# Antibody Fv substitutions against a Microbacterium heavy-metal-associated domain

The site on this heavy-metal-associated domain-containing protein from Microbacterium is strongly polar. Glutamates, histidines and an arginine project from a helix, bordered by a loop, a strand and a second helix. A binder must compensate these groups for the water it displaces while finding enough surface to pack against. All structures and outcomes here are model predictions, untested by experiment.

Target: MSQFTFEVTGMTCEHCEHAVGSELSRLPGVQNVAADAATGRVSVTHDLPVDRSSWEAAVSEAGYKVGSWPVSHDA

Starting Fv: VH: EVQLQQPGPVLVKPGASVRMSCKASGYTFTSYYFNWVKQSHGKSLEWIGIISPKLGLAKYNQKFKGKATLTVDTSSSTAYMELNSLTSEDSAVYYCTREPSRRETGPYIDYWGQGTSVTVSS VL: DVVLTQTPLSLPVNIGDQASISCKSTKSLLYSKSISYLDWYLQKPGQSPQLLIYLASNRYSGVPDRFSGSGSGTDFTLKISRVEAEDLGVYYCFQSLINFTFGSGTKLEIK

Modelled complex:
Amino acid sequence: MSQFTFEVTGMTCEHCEHAVGSELSRLPGVQNVAADAATGRVSVTHDLPVDRSSWEAAVSEAGYKVGSWPVSHDA
Amino acid sequence: EVQLQQPGPVLVKPGASVRMSCKASGYTFTSYYFNWVKQSHGKSLEWIGIISPKLGLAKYNQKFKGKATLTVDTSSSTAYMELNSLTSEDSAVYYCTREPSRRETGPYIDYWGQGTSVTVSS
Amino acid sequence: DVVLTQTPLSLPVNIGDQASISCKSTKSLLYSKSISYLDWYLQKPGQSPQLLIYLASNRYSGVPDRFSGSGSGTDFTLKISRVEAEDLGVYYCFQSLINFTFGSGTKLEIK
């Protein structure tokens, strides 16, 4: 069980946090999502490898955009 | 008018597989998630899993992992569930549902099919 | 795992009575601050479930205003201000925050 944090732009309210959290939570391997509009940071607890394309698609479906991925060899 | 059309009752033998359909109409198929729900006779509802027709990705209740397989066919606007290795405990009504992918409103199941009754008997 | 416990399991009423159904969760259903991932469904006899209330307190389109939902976190209530015959059936709460689960059900029936 790993945690991965990345940036999402455009979240301005609790409803925005909820929308992003909901879409990511429907993806396989996602166990928990903490979205924080004040910082623009989204933390995902997961038990499958990070999947940039599906996670970006989920954020886009919620109506927002991934801003930056952390600088790691998995990102 | 939104419709989730499910087939009528099916009788199957133990050990067999059954694949049931859920044909959607009256809305944009890829804008909604599909959930599948089991209701055993005289028992409450159990969530089986969810599938994103846009991404083709499914997430399962751990109880049903290995038992149920969820797929979609976007060209026919149809969601499918296959149940394998059937036993009498799989006898139930199976509902397909839709769940909007809506910004700022959050998830909820807003429409249910009429259900497919599956009876597993020798 | 989240367990949703409904009370009562059976609620006999007369038409015109007020009815109140409780749903309690073993874990908080708050996402962050104020939004709780708790919905209410009604299954009338011989029918599939239908959505009444989503996100604890929002009435779904077409649901009469005699239905109201309240609560946050772990404790939720569905109220019917004046029960009508069409309201009879089994009421379920549902959570979509953690591993999606339904409550045990509350049967609303005539005394």

Numbering is sequential along each chain. Binder residues are marked VH or VL, and unmarked residues belong to the target.

## CDR-L1 and the start of the helix

If VL serine 32 to asparagine is introduced into the starting design, predicted binding stays about the same. The serine in CDR-L1 hydrogen bonds to Glu14 and Glu17. Asparagine keeps Glu17 and exchanges Glu14 for the Ala35 backbone, apparently an even trade, and is not retained.

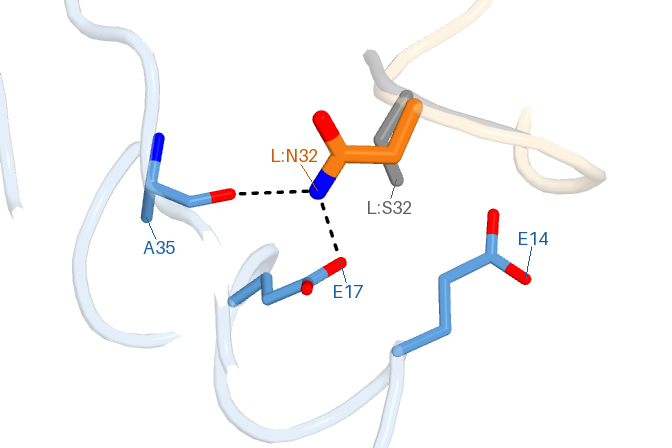
VL serine 32 to asparagine near Glu14, Glu17 and Ala35, with the old side chain gray, the new one orange and target residues blue. Each close-up shows one of several predicted models, with close polar atoms joined by dashes; a bond that most other predictions lack is treated as absent in the text.

Introducing VH serine 101 to lysine with VL isoleucine 35 to threonine roughly preserves predicted affinity. In CDR-H3, a hydrogen bond to Glu61 becomes a salt bridge. In CDR-L1, threonine hydrogen bonds to Glu14 and His18 but gives up the isoleucine's packing on Glu14 and His15. Gains and losses may cancel, and the starting design stands.

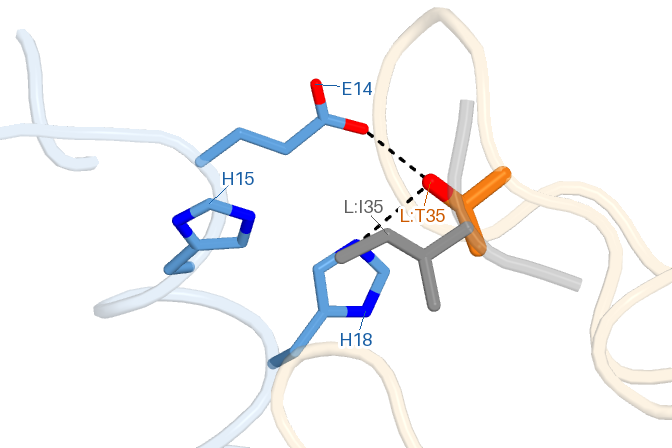
VL isoleucine 35 to threonine, with Glu14, His15 and His18.

Introducing VL tyrosine 31 to valine increases predicted affinity. The tyrosine lies against Glu17, His18, Gly21 and Ala35 and hydrogen bonds to the strand backbone, whereas valine only grazes His18. Elsewhere, VL Asn99 gains a hydrogen bond to Gln31 and VL Ser32 packs on Glu14, though other CDR-L1 hydrogen bonds lapse. Removing the ring may let the surrounding loops settle more comfortably. This variant becomes the best design so far.

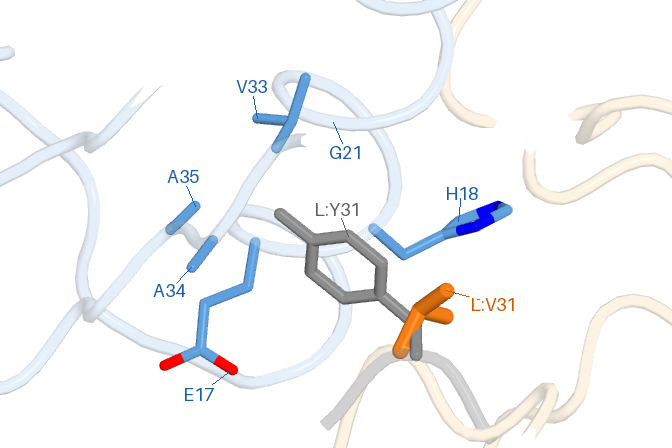
VL tyrosine 31 to valine, with Glu17, His18, Gly21 and Val33 to Ala35.

## The VH loops around Glu23 and Arg26

If we introduce VH tyrosine 33 to tryptophan and VH glutamate 104 to serine, the model shows looser binding. Tryptophan still packs on Arg26 from CDR-H1, but the tyrosine's hydrogen bond to Glu23 disappears. VH position 104 stays peripheral, near His15. The missing bond is a plausible cause, although the two substitutions are not separated.

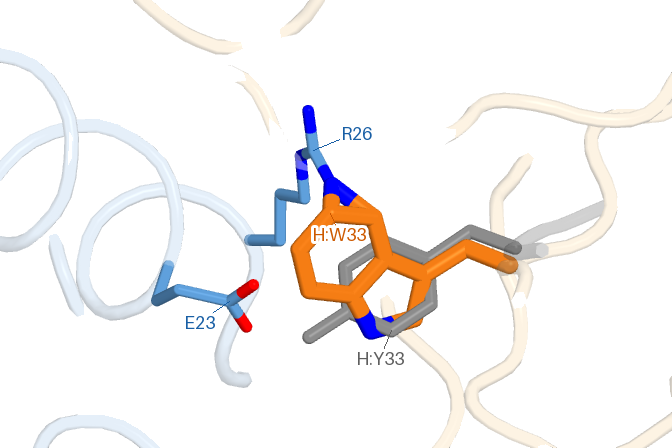
VH tyrosine 33 to tryptophan, with Glu23 and Arg26.

Adding VH arginine 102 to leucine should make binding weaker. The arginine in CDR-H3 only brushes Glu23, leucine brushes Ala19 and Glu23, and VH Ser101 stops packing on Glu61. These contacts explain little, but a positive charge may help near an acidic surface even without a salt bridge.

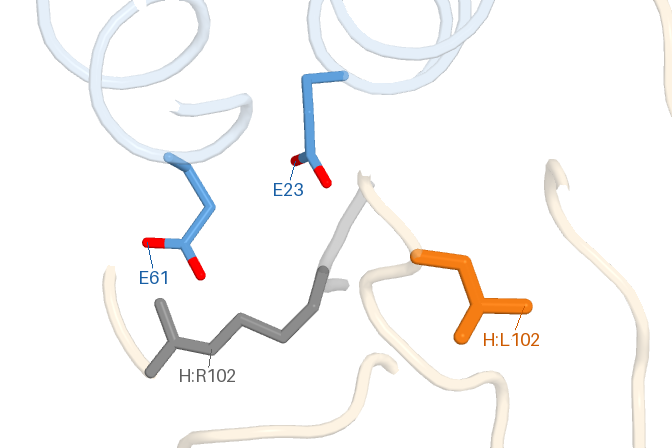
VH arginine 102 to leucine, with Glu23 and Glu61.

If VH tyrosine 33 to glutamate and VH isoleucine 50 to tryptophan are introduced, binding is predicted to weaken greatly. Both original residues pack on Arg26, the isoleucine from CDR-H2, and the tyrosine also bonds to Glu23. The variant has no reliable modelled position on the target. Charge repulsion or crowding could be responsible.

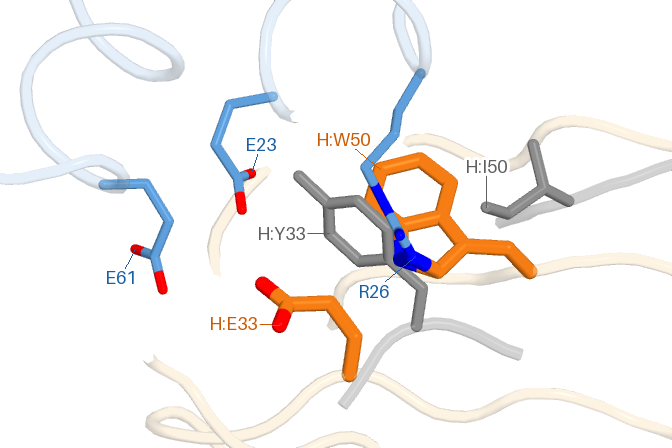
VH tyrosine 33 to glutamate and VH isoleucine 50 to tryptophan, with Glu23, Arg26 and Glu61.

Introducing VH alanine 58 to leucine with VH glutamate 104 to threonine sharply lowers predicted affinity. Both positions make only glancing contact before and after, the first with Pro28 and the second with the histidines. However, VH Leu55, VH Leu57 and VH Ser101 lose their packing on Ala57, Pro28 and Glu61, respectively. This suggests an indirect shift of the loops, which cannot be assigned to either substitution.

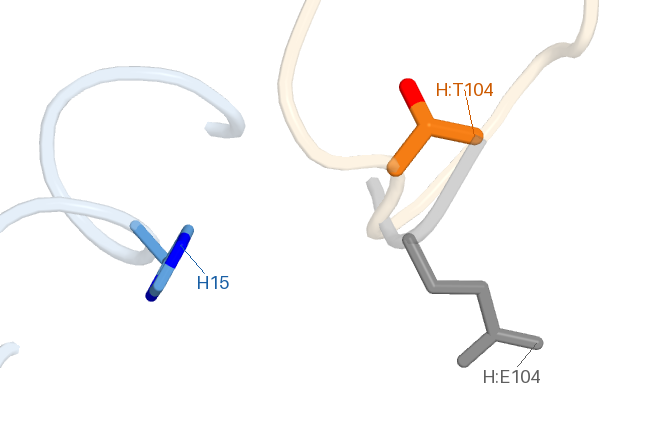
VH glutamate 104 to threonine, with His15.

Introducing VH alanine 58 to tyrosine with VL tyrosine 37 to leucine leaves predicted affinity essentially unchanged. VH Tyr58 remains at the margin of Pro28, so bulk there appears tolerable. In CDR-L1, leucine keeps the tyrosine's packing on His18 without its hydrogen bonds to that residue's side chain and backbone. Those bonds may be worth little, or packing changes elsewhere may compensate. Neither substitution is retained.

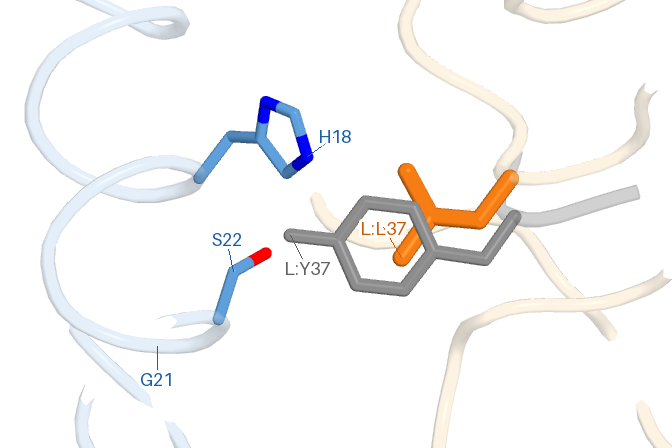
VL tyrosine 37 to leucine, with His18, Gly21 and Ser22.

If we introduce VH tyrosine 33 to glutamate alone, the prediction is much looser binding. Again no dependable complex emerges, so this substitution is damaging even without VH Trp50. Glutamate might seem a natural partner for Arg26, but it removes the ring that packs there and probably confronts Glu23 with a like charge in place of a hydrogen-bond donor.

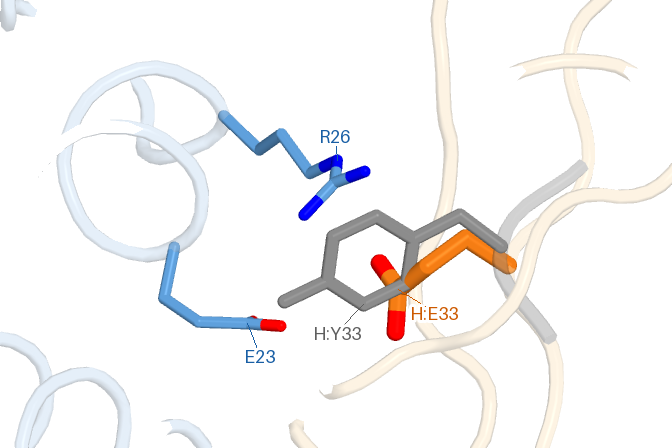
VH tyrosine 33 to glutamate, laid onto the earlier design's pose, with Glu23 and Arg26.

Adding VH glutamate 99 to tryptophan should make binding far weaker. The glutamate, at the base of CDR-H3, forms a salt bridge with Arg26, and the model cannot place the tryptophan variant with confidence. The likely reason is that an enclosed arginine loses its countercharge, perhaps compounded by the bulky ring.

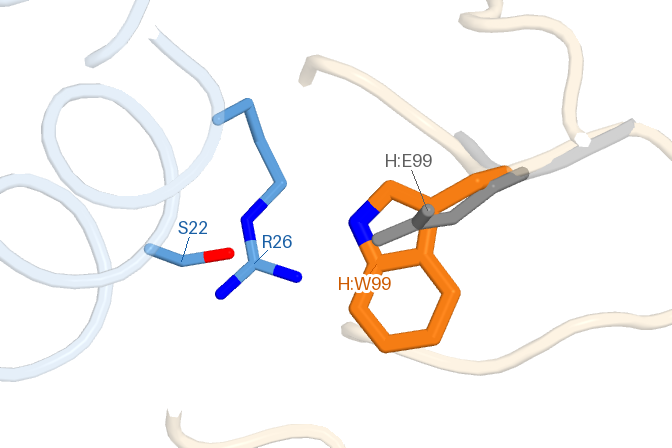
VH glutamate 99 to tryptophan, with Ser22 and Arg26.

## The helix face and the adjoining loop

If VH arginine 102 to aspartate and VL serine 34 to glycine are introduced, predicted binding weakens. Neither new residue holds a persistent contact. The hydrogen bonds from VL Ser34 to Glu14 vanish, as does that from VL Ser32. Aspartate also puts negative charge where the arginine approached Glu23, consistent with the earlier leucine result, but either substitution could account for the loss.

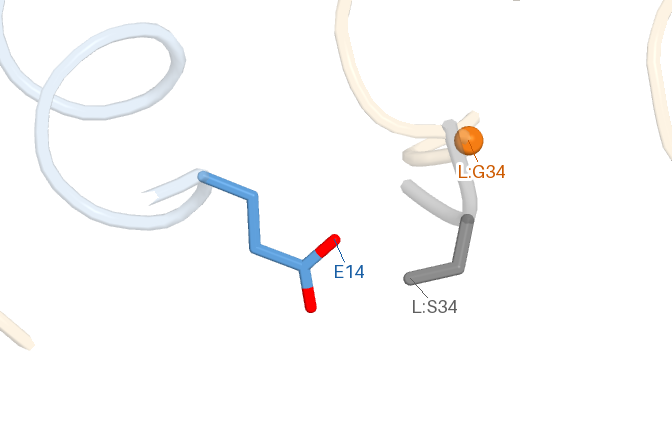
VL serine 34 to glycine, with Glu14.

Introducing VH glycine 106 to methionine with VH proline 107 to tyrosine raises predicted affinity. In CDR-H3, the proline packs only on Ser22. Tyrosine extends along His18, Ala19, Ser22, Glu23 and Arg26 and hydrogen bonds to Glu23, offering both a flat surface and a donor. Methionine, like glycine, hardly reaches the histidines. The contacts point to the tyrosine, though it is not tested alone, and both substitutions enter the best design so far.

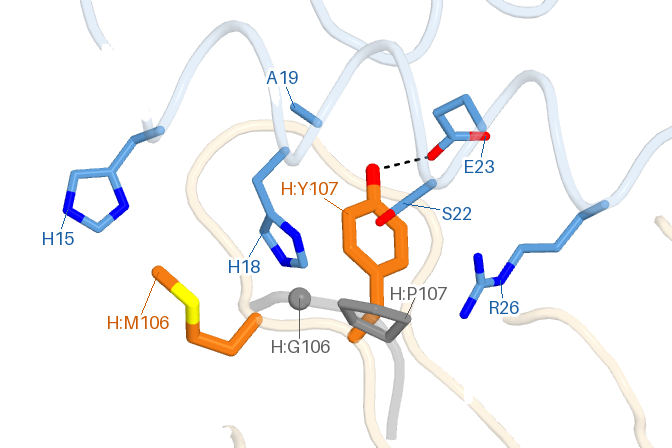
VH proline 107 to tyrosine and VH glycine 106 to methionine, with His15, His18, Ala19, Ser22, Glu23 and Arg26.

Introducing VH lysine 59 to tyrosine greatly decreases predicted affinity. From CDR-H2, the lysine lies along Arg26, Leu27 and Pro28 and hydrogen bonds to the backbone of Ser25 and Val30. With tyrosine, no credible bound arrangement is found. A flexible chain ending in an ammonium group suits the carbonyls exposed at a helix end, and a rigid ring probably cannot reproduce that fit.

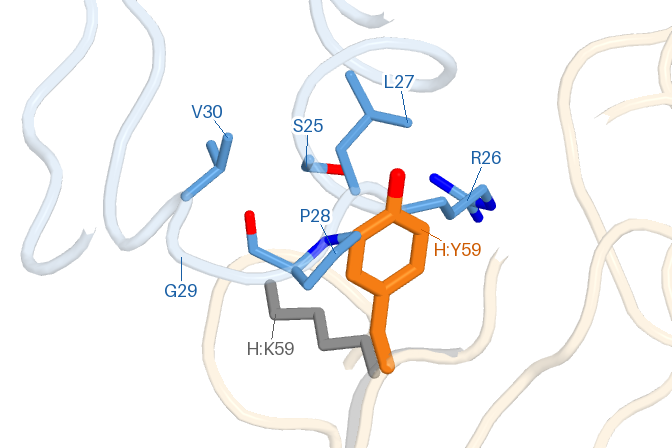
VH lysine 59 to tyrosine, laid onto the earlier design's pose, with Ser25 to Val30.

If we introduce VH glutamate 99 to leucine and VH tyrosine 107 to aspartate, modelled binding is much looser. Leucine packs on Arg26 while aspartate takes over the salt bridge. The tyrosine's broad helix contact and its bond to Glu23 are lost, and VL contacts with Glu14 and His18 diminish. Supplying the countercharge from another position is apparently insufficient when that packing is sacrificed.

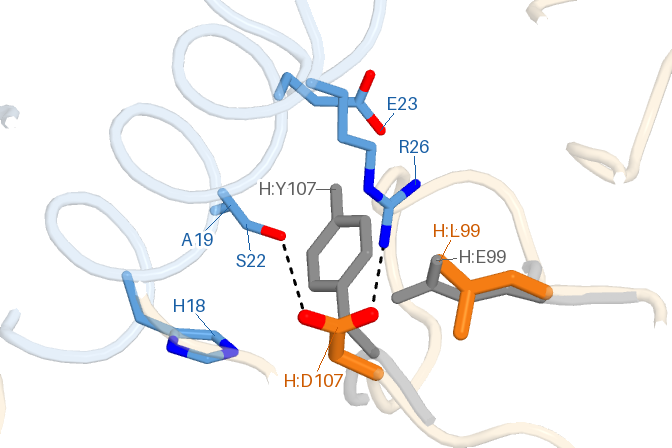
VH tyrosine 107 to aspartate and VH glutamate 99 to leucine, with His18, Ala19, Ser22, Glu23 and Arg26.

## The VL surface and the acidic rim

Adding VL tyrosine 37 to methionine should make binding tighter. Methionine gives up the hydrogen bonds to His18 and packs on both His18 and Ser22. VL Val31 gains a backbone-to-backbone hydrogen bond with Ala35, and VL Ile98 packs on Asn32, while some other contacts fade. A flexible side chain may follow the helix better than tyrosine, or than the branched leucine tried earlier in a different background. This becomes the best design so far.

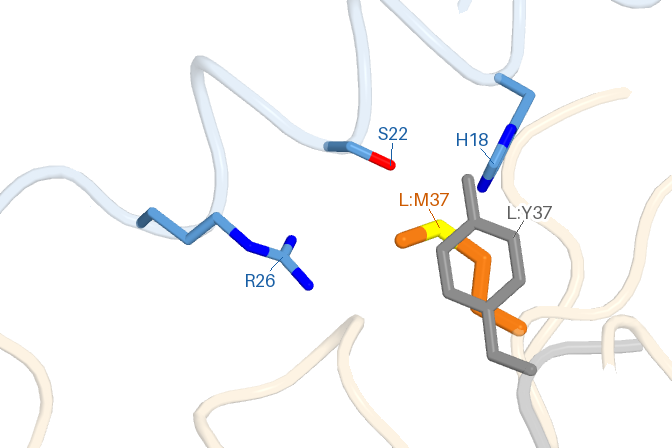
VL tyrosine 37 to methionine, with His18, Ser22 and Arg26.

If VH serine 101 to arginine and VL asparagine 99 to histidine are introduced, predicted binding weakens greatly. Arginine turns a marginal contact into a salt bridge with Glu61, and histidine, in CDR-L3, keeps the hydrogen bond to Gln31 while adding packing. These seemingly favorable contacts do not explain the outcome, and neither substitution can be singled out.

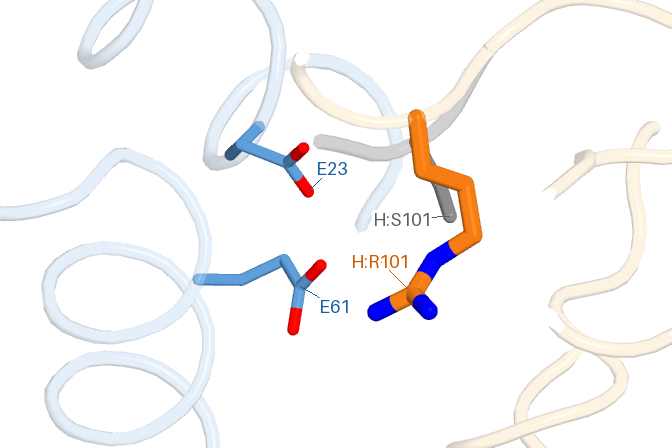
VH serine 101 to arginine, with Glu23 and Glu61.

Introducing VL serine 34 to lysine with VL serine 96 to leucine keeps predicted affinity about level. Lysine replaces a hydrogen bond to Glu14 with packing and a salt bridge, while position 96 in CDR-L3 stays at the fringe of Ser25 and Arg26. An exposed ion pair may barely repay its cost in lost hydration. Neither substitution is retained.

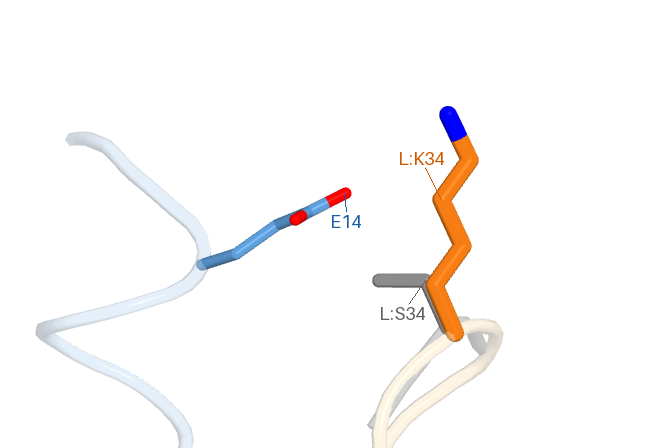
VL serine 34 to lysine, with Glu14.

## The complete interface

The best design overall carries VL Val31, VL Met37, VH Met106 and VH Tyr107. Its interface is modelled with confidence, and its predicted binding is far better than that of the starting design.

Final Fv: VH: EVQLQQPGPVLVKPGASVRMSCKASGYTFTSYYFNWVKQSHGKSLEWIGIISPKLGLAKYNQKFKGKATLTVDTSSSTAYMELNSLTSEDSAVYYCTREPSRRETMYYIDYWGQGTSVTVSS VL: DVVLTQTPLSLPVNIGDQASISCKSTKSLLVSKSISMLDWYLQKPGQSPQLLIYLASNRYSGVPDRFSGSGSGTDFTLKISRVEAEDLGVYYCFQSLINFTFGSGTKLEIK

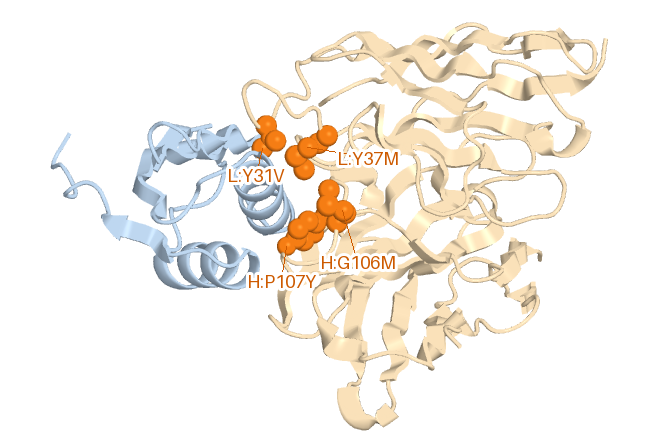
The final complex, with the target pale blue, the binder pale orange and side chains that differ from the start shown as orange spheres.

The predictions favor an interface centered on Glu23 and Arg26. VH Glu99 supplies the arginine's countercharge, tyrosines at VH 33 and 107 pack on both residues and hydrogen bond to Glu23, and VH Ile50 and VL Phe100 add nonpolar cover over Arg26. The backbone at the helix end favors lysine at VH 59. On the VL side, the preferences are a compact residue at 31, flexible nonpolar packing on His18 and Ser22 at 37, and a hydrogen-bond donor toward Glu14 at 34.

The same predictions argue against acidic side chains near Glu23, large rings at VH 59 or 99, and removal of VH Arg102. Variants that add salt bridges to Glu14 or Glu61 bring no computed gain, so the model appears to favor close packing along the helix, with the central polar contacts intact, over more ion pairs at the rim.